The starting design is an antibody Fv modelled against a TIGR04076 family protein.

Target: MKNDECTIYIMKGEKCINKFKKDMSGWSLTIATGRVFPCTCEQMVSHLLPALAFGSRKDITVKVVPDEENSVST

Starting design: VH: EVQLVQSGAEVKKPGSSVKVSCKASGGSLSGYAISWVRQAPGQGLEWMGAVIPITGMTNYAQKFQGRVTITADESTSTAYMELSSLRSEDTAVYYCAREHLYDPGPTYWGQGTLVTVSS VL: NFMLTQPHSVSESPGKTVTISCTRSSGSIRSNAIQWYQQRPGSAPTTVIYEDDKRPSGVPDRFSGSIDSSSNSASLTISGLKTEDEADYYCQSYDFSADATIFGGGTKLTVL

Folding the sequences together gives this model.
């Protein structure tokens, strides 16, 4: 039984490039190729911070979707 | 142009460990994941696991859970795969492969490292 | 985990066209991207198709990939076969539920 599901989409324009999903096993990251990695909150920050900081990824936005998975692919 | 250069061939005894390196010569590992895939003689490709160098995130194939450790040193653009408790069945060519994190793109493969486990 | 099934071998004459299939055992072939790798004897694999139908830079356009939902399969098609195309070919996808990379068993292409 999932307790508190949340999906975080990392968007480049209208395209979802990465996805973080929380389930009862914890957080996981799906990268651009589709590969999935279990991760901690600290790892999520470490993944995002270089891309978001110092204007490196000006076209990147974060979209949080509670309880429902919102596919933004194709 | 990226090149993945792996460490040289090794001959190991059963029960020991091996650590194979994979260096990216064309830039940093930032923006990529490194997978490890092996191929026993005459057999197909078998995925072992992967690491994201900038975060240390890993994912291991169930078959190798507990025997494989995959790491990366971003300062040297090098990933490592260590396989412990070696058996003769672990004789194989071990490949590293570089995958895109953000934008989709083709996987680039290292040249392979032969590990021979013999009694 | 799902499996990706390929024929063990295929053969065809130079100049002709060959198609190598990759059938997914459970779940939809469309759920996860398909890669194709070429491996010549004694060499590392190289990517010839990624994301179902995209070619890396340097791969000739006679290599193409496609997806067929009705047979739940992916296909690698090589037209204008050359003797240098003789190699093992692997399809590969991802199993999100098992957090794993899945390889097909490989297909040996012989150019006669």
């Amino acid at each position: 039984m999932k307790n508190d599901e949340c999906t975080i989409y990392i968007m480049k324009g209208e395209k979802c490039i990465n996805k973080f999903k929380k389930d009862m096993s914890g957080w996981s990251l799906t990268i651009a190729t589709g590969r999935v990695f279990p991760c901690t909150c600290e790892q999520m920050v470490s993944h995002l911070l270089p891309a978001l900081a110092f204007g490196s990824r000006k076209d990147i936005t974060v979209k949080v979707v509670p309880d429902e998975e919102n596919s933004v692919s194709t | 142009e990226v090149q993945l250069v792996q460490s040289g061939a090794e001959v190991k005894k059963p029960g020991s460990s091996v650590k194979v390196s994979c260096k990216a010569s064309g830039g940093s590992l930032s923006g990529y994941a490194i997978s490890w895939v092996r191929q026993a003689p005459g057999q197909g490709l078998e995925w072992m696991g992967a690491v994201i160098p900038i975060t240390g995130m890993t994912n291991y194939a169930q078959k190798f859970q507990g025997r494989v450790t995959i790491t990366a040193d971003e300062s040297t653009s090098t990933a490592y795969m260590e396989l412990s408790s070696l058996r003769s069945e672990d004789t194989a060519v071990y490949y590293c492969a570089r995958e895109h994190l953000y934008d989709p793109g083709p996987t680039y493969w290292g040249q392979g490292t032969l590990v021979t486990v013999s009694s | 985990n799902f499996m990706l099934t390929q024929p063990h071998s295929v053969s065809e004459s130079p100049g002709k066209t060959v198609t190598i299939s990759c059938t997914r055992s459970s779940g939809s072939i469309r759920s996860n991207a398909i890669q194709w790798y070429q491996q010549r004897p004694g060499s590392a694999p190289t990517t010839v198709i990624y994301e179902d139908d995209k070619r890396p830079s340097g791969v000739p356009d006679r290599f193409s990939g496609s997806i067929d939902s009705s047979s739940n399969s992916a296909s690698l098609t090589i037209s204008g076969l050359k003797t240098e195309d003789e190699a093992d070919y692997y399809c590969q996808s991802y199993d999100f539920s098992a957090d794993a990379t899945i390889f097909g068993g490989g297909t040996k292409l012989t150019v006669l």

Every structure and every mutation's effect here is computed rather than measured. Numbering runs sequentially along each chain, not by an antibody scheme. Binder residues are labelled heavy or light; all others are the target's.

Target Arg35 forms a salt bridge with heavy Glu99 and hydrogen bonds with heavy Ser35 and light Thr101. Nearby, heavy Ala50, Ile52, Met57 and Asn59 of CDR-H2 gather around target Phe37. CDR-H3 reaches target Asn18, Ala32 and the helix bearing His47, while CDR-L3 lies along target Thr33 to Val36. Each step is compared with the reference, the best design so far.

Problem 1. Does heavy Glu99 to Trp make this a better binder?

Solution. No, it is predicted to make a worse one. The glutamate pairs with Arg35 and hydrogen-bonds to Thr33. The variant cannot be placed reliably, but a bulky, neutral ring plausibly fits poorly and leaves the arginine without its countercharge.

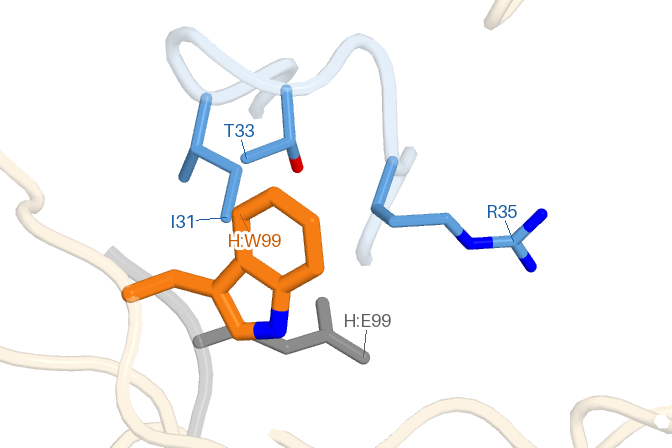
Heavy Glu99 to Trp near target Thr33 and Arg35, with the old side chain gray, the new one orange and target residues blue. Each close-up shows one of several predicted models, with close polar atoms joined by dashes; the text follows the consensus of the predictions, so the two can differ.

Problem 2. With heavy Gly56 to Lys and light Phe96 to Glu, is the variant a stronger or weaker binder than the reference?

Solution. Stronger, by prediction, and both mutations carry forward. Heavy position 56 only grazes Gln43 before and after. Light Phe96 rests against Gly34 and Val36, whereas the glutamate just brushes Val36. These contacts do not explain the gain, and neither mutation can be credited alone.

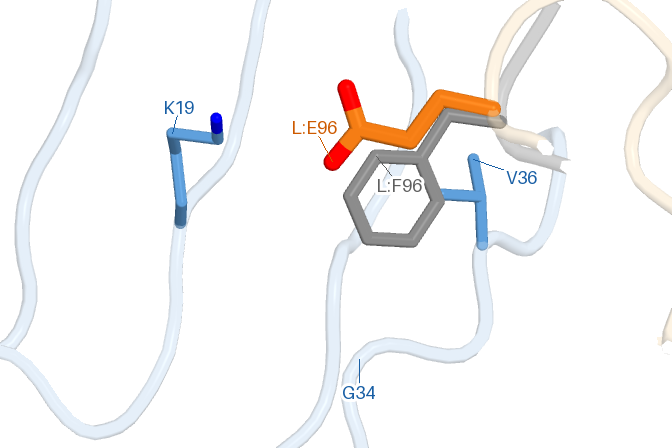
Light Phe96 to Glu beside target Lys19, Gly34 and Val36.

Problem 3. Consider heavy Met57 to Leu with heavy Glu99 to Asp. Is it worth it?

Solution. Probably not; binding is predicted to fall. Leucine keeps Phe37, Cys39 and Gln43 but misses Leu29. Aspartate retains the Arg35 salt bridge but loses the hydrogen bond to Thr33. Both mutations preserve chemical character while shortening the side chain, suggesting that reach matters at one or both positions.

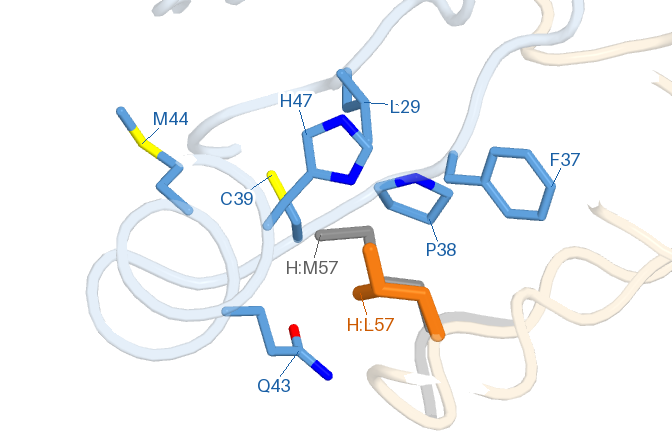
Heavy Met57 to Leu among target Leu29, Phe37, Cys39 and Gln43.

Problem 4. Is a variant with heavy Ile52 to Asn and heavy Asn59 to Phe worth synthesizing for tighter binding?

Solution. No, it is expected to bind far worse. Both original residues touch Phe37, and heavy Asn59 also hydrogen-bonds to the Val36 backbone. No dependable pose emerges for the variant. One mutation puts a polar group beside an aromatic ring and the other removes a hydrogen-bonding side chain, so either could be costly.

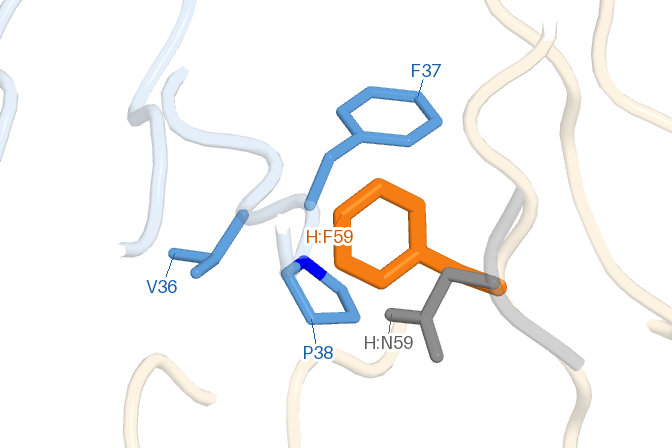
Heavy Asn59 to Phe, laid onto the reference pose, near target Val36, Phe37 and Pro38.

Problem 5. Is heavy Tyr102 to Phe harmful or helpful?

Solution. Neither, apparently: predicted binding is about the same, and the reference stays. Tyrosine touches His47 and Ala51 and hydrogen-bonds to the His47 backbone. Phenylalanine loses that bond but lies against Ile17, His47 and Ile60, suggesting that the hydroxyl is dispensable while the ring remains.

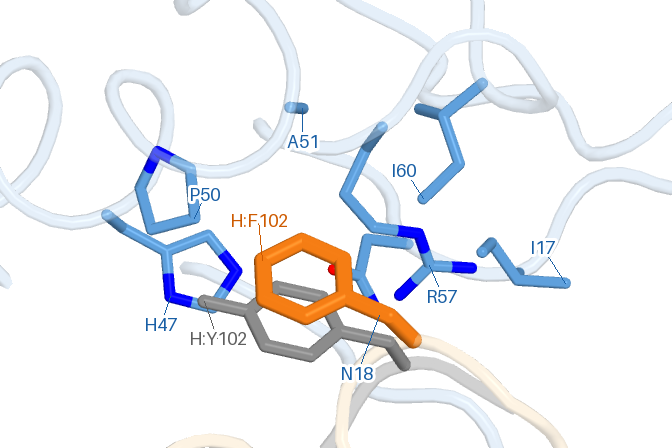
Heavy Tyr102 to Phe among target Ile17, His47, Ala51 and Ile60.

Problem 6. Do heavy Met57 to Tyr and heavy Asn59 to Tyr make a better binder?

Solution. No, a worse one is predicted. Heavy Tyr57 touches Phe37 and Pro38, giving up methionine's contacts with Leu29, Cys39 and Gln43. Heavy Tyr59 still bonds to the Val36 backbone but trades Phe37 for Arg35. The binder shifts, perhaps to accommodate the rigid rings, and heavy Ala50 also leaves Phe37.

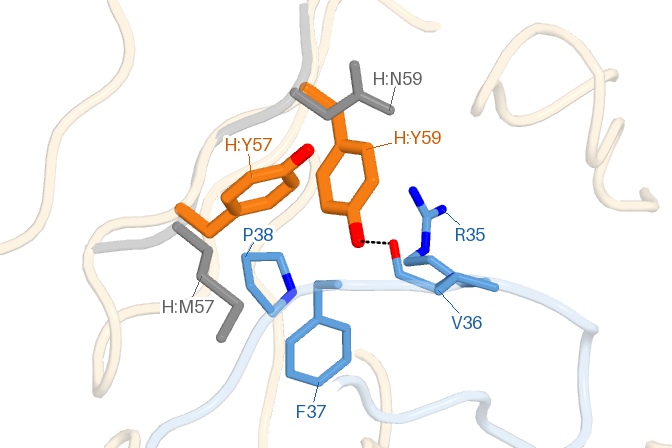
Heavy Met57 to Tyr and heavy Asn59 to Tyr along target Arg35 through Pro38, with the old binder laid onto the new pose.

Problem 7. Do heavy Glu99 to Gly and heavy Leu101 to Phe give a stronger or weaker binder than the reference?

Solution. Far weaker, as modelled. Glycine cannot reproduce the glutamate's bonds to Arg35 and Thr33, and may loosen CDR-H3. The original leucine sits against Ile31 and His47, with its backbone bonded to Asn18 and Ala32. The variant's placement is too uncertain to show what survives.

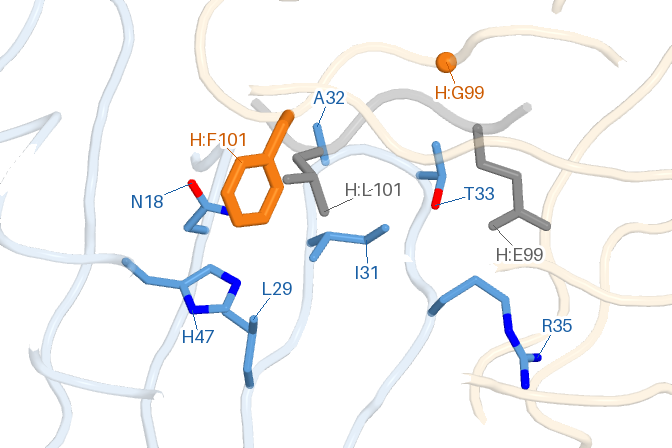
Heavy Glu99 to Gly and heavy Leu101 to Phe near target Ile31, Thr33, Arg35 and His47.

Problem 8. What about heavy Leu101 to Phe alone? Is that worthwhile?

Solution. Probably not; a drop in binding is predicted. Phenylalanine keeps leucine's backbone bonds and its contacts with Ile31 and His47, but neighbouring heavy Tyr102 stops resting on His47, possibly through crowding. The loss is smaller than in step 7, which suggests that removing heavy Glu99 contributes there.

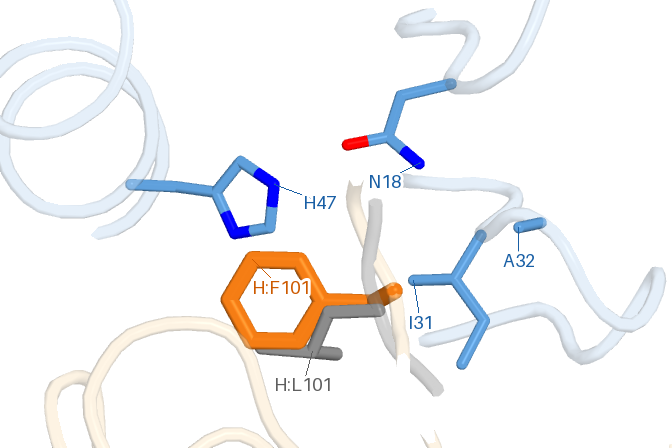
Heavy Leu101 to Phe beside target Asn18, Ile31, Ala32 and His47.

Problem 9. If the goal is tighter binding, is light Asp99 to Arg with light Thr101 to Glu worth synthesizing?

Solution. Yes, likely: predicted binding improves, and both mutations enter the reference. Where aspartate only skims Val36, light Arg99 lies against it and forms a salt bridge with Asp23. Light Glu101 replaces threonine's hydrogen bond to Arg35 with a salt bridge. Better charge matching probably outweighs the loss of heavy Leu101's backbone bond to Ala32, though each mutation's share is unknown.

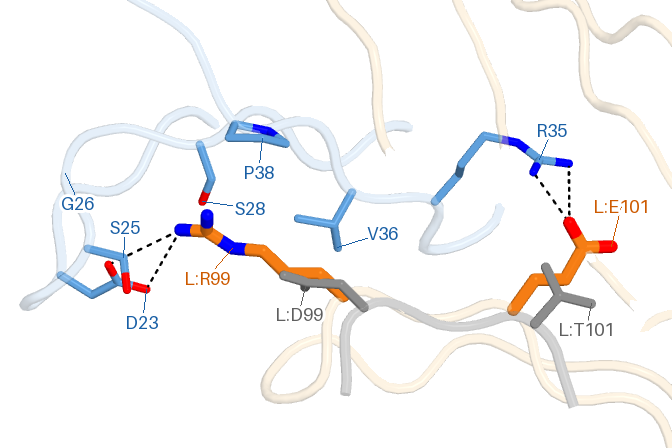
Light Asp99 to Arg and light Thr101 to Glu with target Asp23, Arg35 and Val36.

Problem 10. Is heavy Met57 to Tyr together with light Glu101 to Tyr harmful or helpful?

Solution. Very harmful, according to the prediction. In the reference, the methionine nestles among residues including Phe20, Leu29 and Phe37, and the glutamate pairs with Arg35. The variant has no trustworthy pose, but it removes that negative charge and repeats a mutation from the unfavorable step 6. Both may contribute.

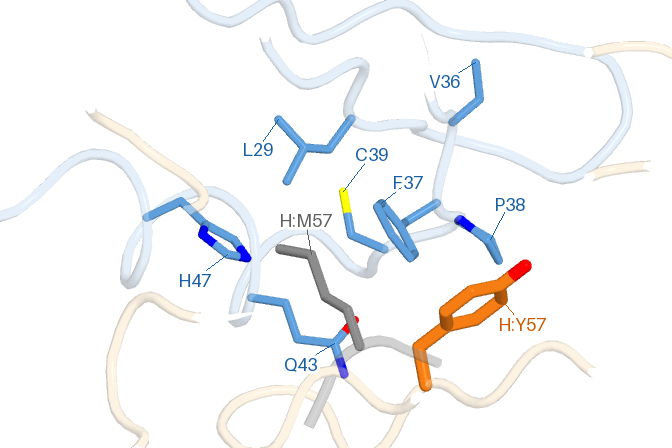
Heavy Met57 to Tyr near target Leu29, Phe37, Cys39 and Gln43.

Problem 11. Does the binder improve with heavy Ile52 to Asn and heavy Thr55 to Leu?

Solution. No, it is predicted to get worse. Leucine preserves threonine's contacts with Ser46 and His47 and the backbone bond to Gln43. Asparagine, however, only grazes Phe37 and His47, where isoleucine sits against Phe37. Lost hydrophobic contact would also fit step 4, although neither step isolates this mutation.

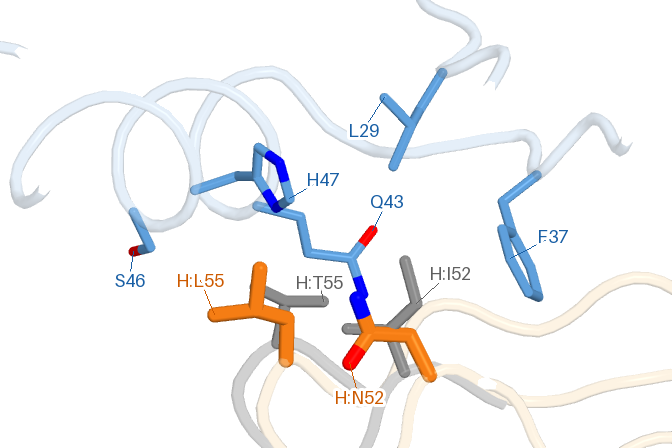
Heavy Ile52 to Asn and heavy Thr55 to Leu beside target Phe37, Gln43, Ser46 and His47.

Problem 12. With heavy Thr58 to Pro and light Tyr94 to Gly, is binding stronger or weaker than the reference's?

Solution. Weaker, as computed. Light Tyr94 covers Thr33, Gly34 and Arg35 and hydrogen-bonds to the arginine; glycine keeps only a faint touch on Gly34. Other light-chain residues gain contacts along this stretch, apparently without compensating. Heavy position 58 hardly meets the target in either form, but proline could still strain its loop.

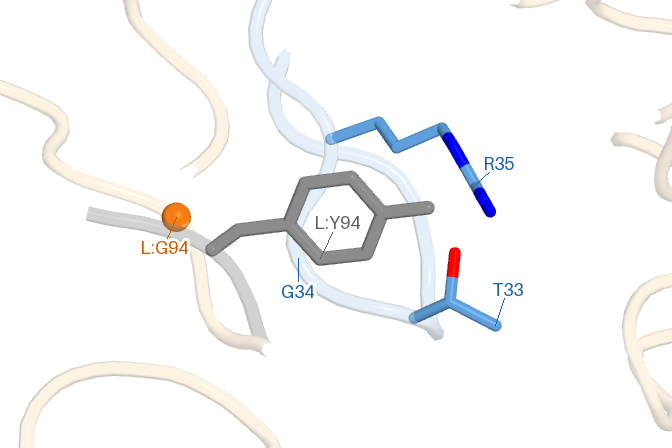
Light Tyr94 to Gly against target Thr33, Gly34 and Arg35.

Problem 13. Take heavy Ala50 to Leu with light Glu96 to Asp. Is the pair worth making?

Solution. Probably not; binding is predicted to fall sharply. Heavy Ala50 touches Phe37, where leucine may lack room. In the current reference, light Glu96 contacts Val36 and forms a salt bridge with Lys19, which the shorter aspartate might miss. Without a reliable pose for the variant, both explanations remain tentative.

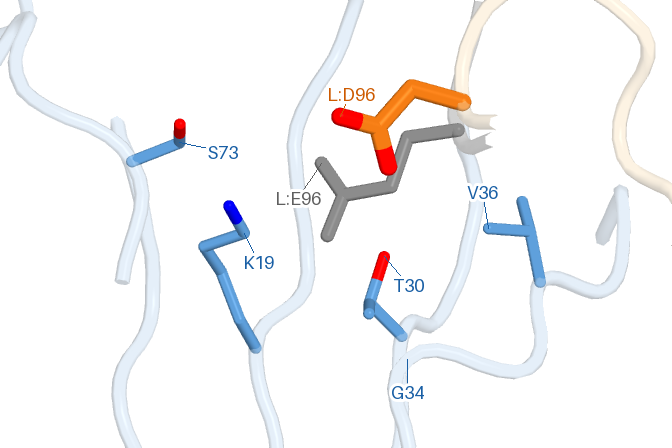
Light Glu96 to Asp, laid onto the reference pose, near target Lys19, Thr30 and Val36.

Problem 14. Does heavy Met57 to Ser with heavy Tyr102 to Leu merit synthesis for tighter binding?

Solution. No, weaker binding is expected. Serine hydrogen-bonds to the Pro38 backbone but gives up methionine's broad contact around Leu29 and Phe37. Leucine touches Ile17 and Ile60 but loses tyrosine's hold on His47. The salt bridge from light Glu96 to Lys19 also disappears. The new polar bond seems a poor exchange for these losses.

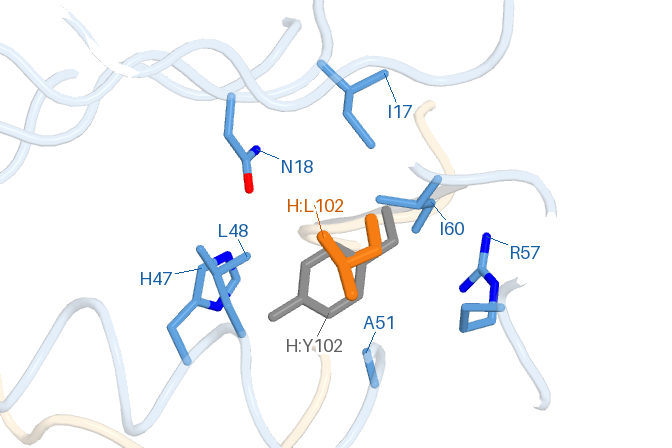
Heavy Tyr102 to Leu among target Ile17, His47 and Ile60.

Problem 15. Is heavy Asp103 to Ile harmful or helpful?

Solution. Helpful, by prediction, and the mutation is kept. Aspartate forms salt bridges with Lys12 and Arg57 but also sits near the like charge of target Asp59. Isoleucine instead rests on Phe54. Heavy Ile54 gains contact with Pro50 and heavy Leu101 regains its Ala32 bond, while heavy Tyr102 loses its bond to His47. Hydrophobic contact and relief of repulsion plausibly outweigh the lost salt bridges.

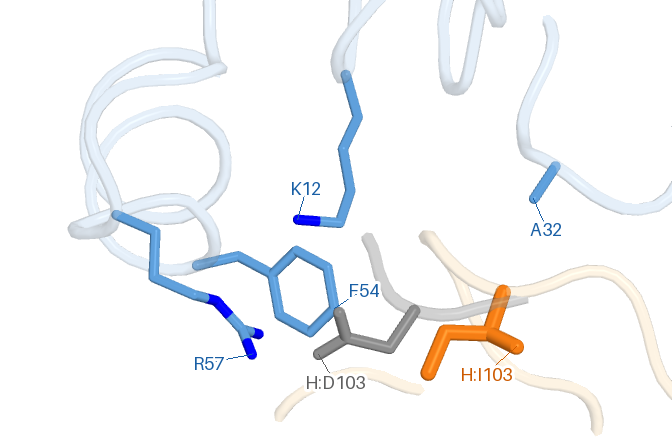
Heavy Asp103 to Ile near target Lys12, Phe54 and Arg57.

The best design combines heavy Gly56 to Lys, heavy Asp103 to Ile, light Phe96 to Glu, light Asp99 to Arg and light Thr101 to Glu. It is predicted to bind far better than the start, with moderate confidence in the modelled interface.

Final design: VH: EVQLVQSGAEVKKPGSSVKVSCKASGGSLSGYAISWVRQAPGQGLEWMGAVIPITKMTNYAQKFQGRVTITADESTSTAYMELSSLRSEDTAVYYCAREHLYIPGPTYWGQGTLVTVSS VL: NFMLTQPHSVSESPGKTVTISCTRSSGSIRSNAIQWYQQRPGSAPTTVIYEDDKRPSGVPDRFSGSIDSSSNSASLTISGLKTEDEADYYCQSYDESARAEIFGGGTKLTVL

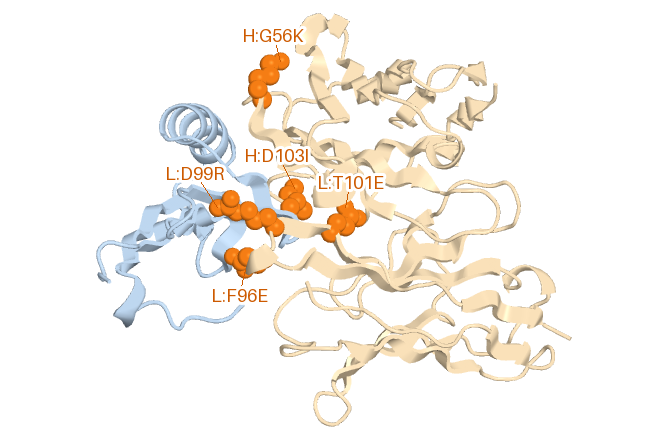
The whole final complex, with the target pale blue, the binder pale orange and side chains that differ from the start as orange spheres.

Against this target, the predictions favor surrounding Arg35 with long acidic side chains at heavy 99 and light 101, supported by heavy Ser35 and light Tyr94. The preferred design also matches charges nearby, with light Glu96 facing target Lys19 and light Arg99 facing target Asp23. Around target Phe37, it keeps a small heavy Ala50, a hydrophobic heavy Ile52 and a long, flexible heavy Met57, while heavy Asn59 bonds to the Val36 backbone. Most of these preferences come from paired mutations, so their individual weights are uncertain.

Single mutations speak more directly for CDR-H3, where the predictions favor leucine over phenylalanine at heavy 101, accept tyrosine or phenylalanine at heavy 102, and prefer hydrophobic isoleucine to aspartate at heavy 103, facing target Phe54. Taken together, the steps argue against removing the acids around Arg35, and against crowding, shortening or making polar the hydrophobic side chains around Phe37.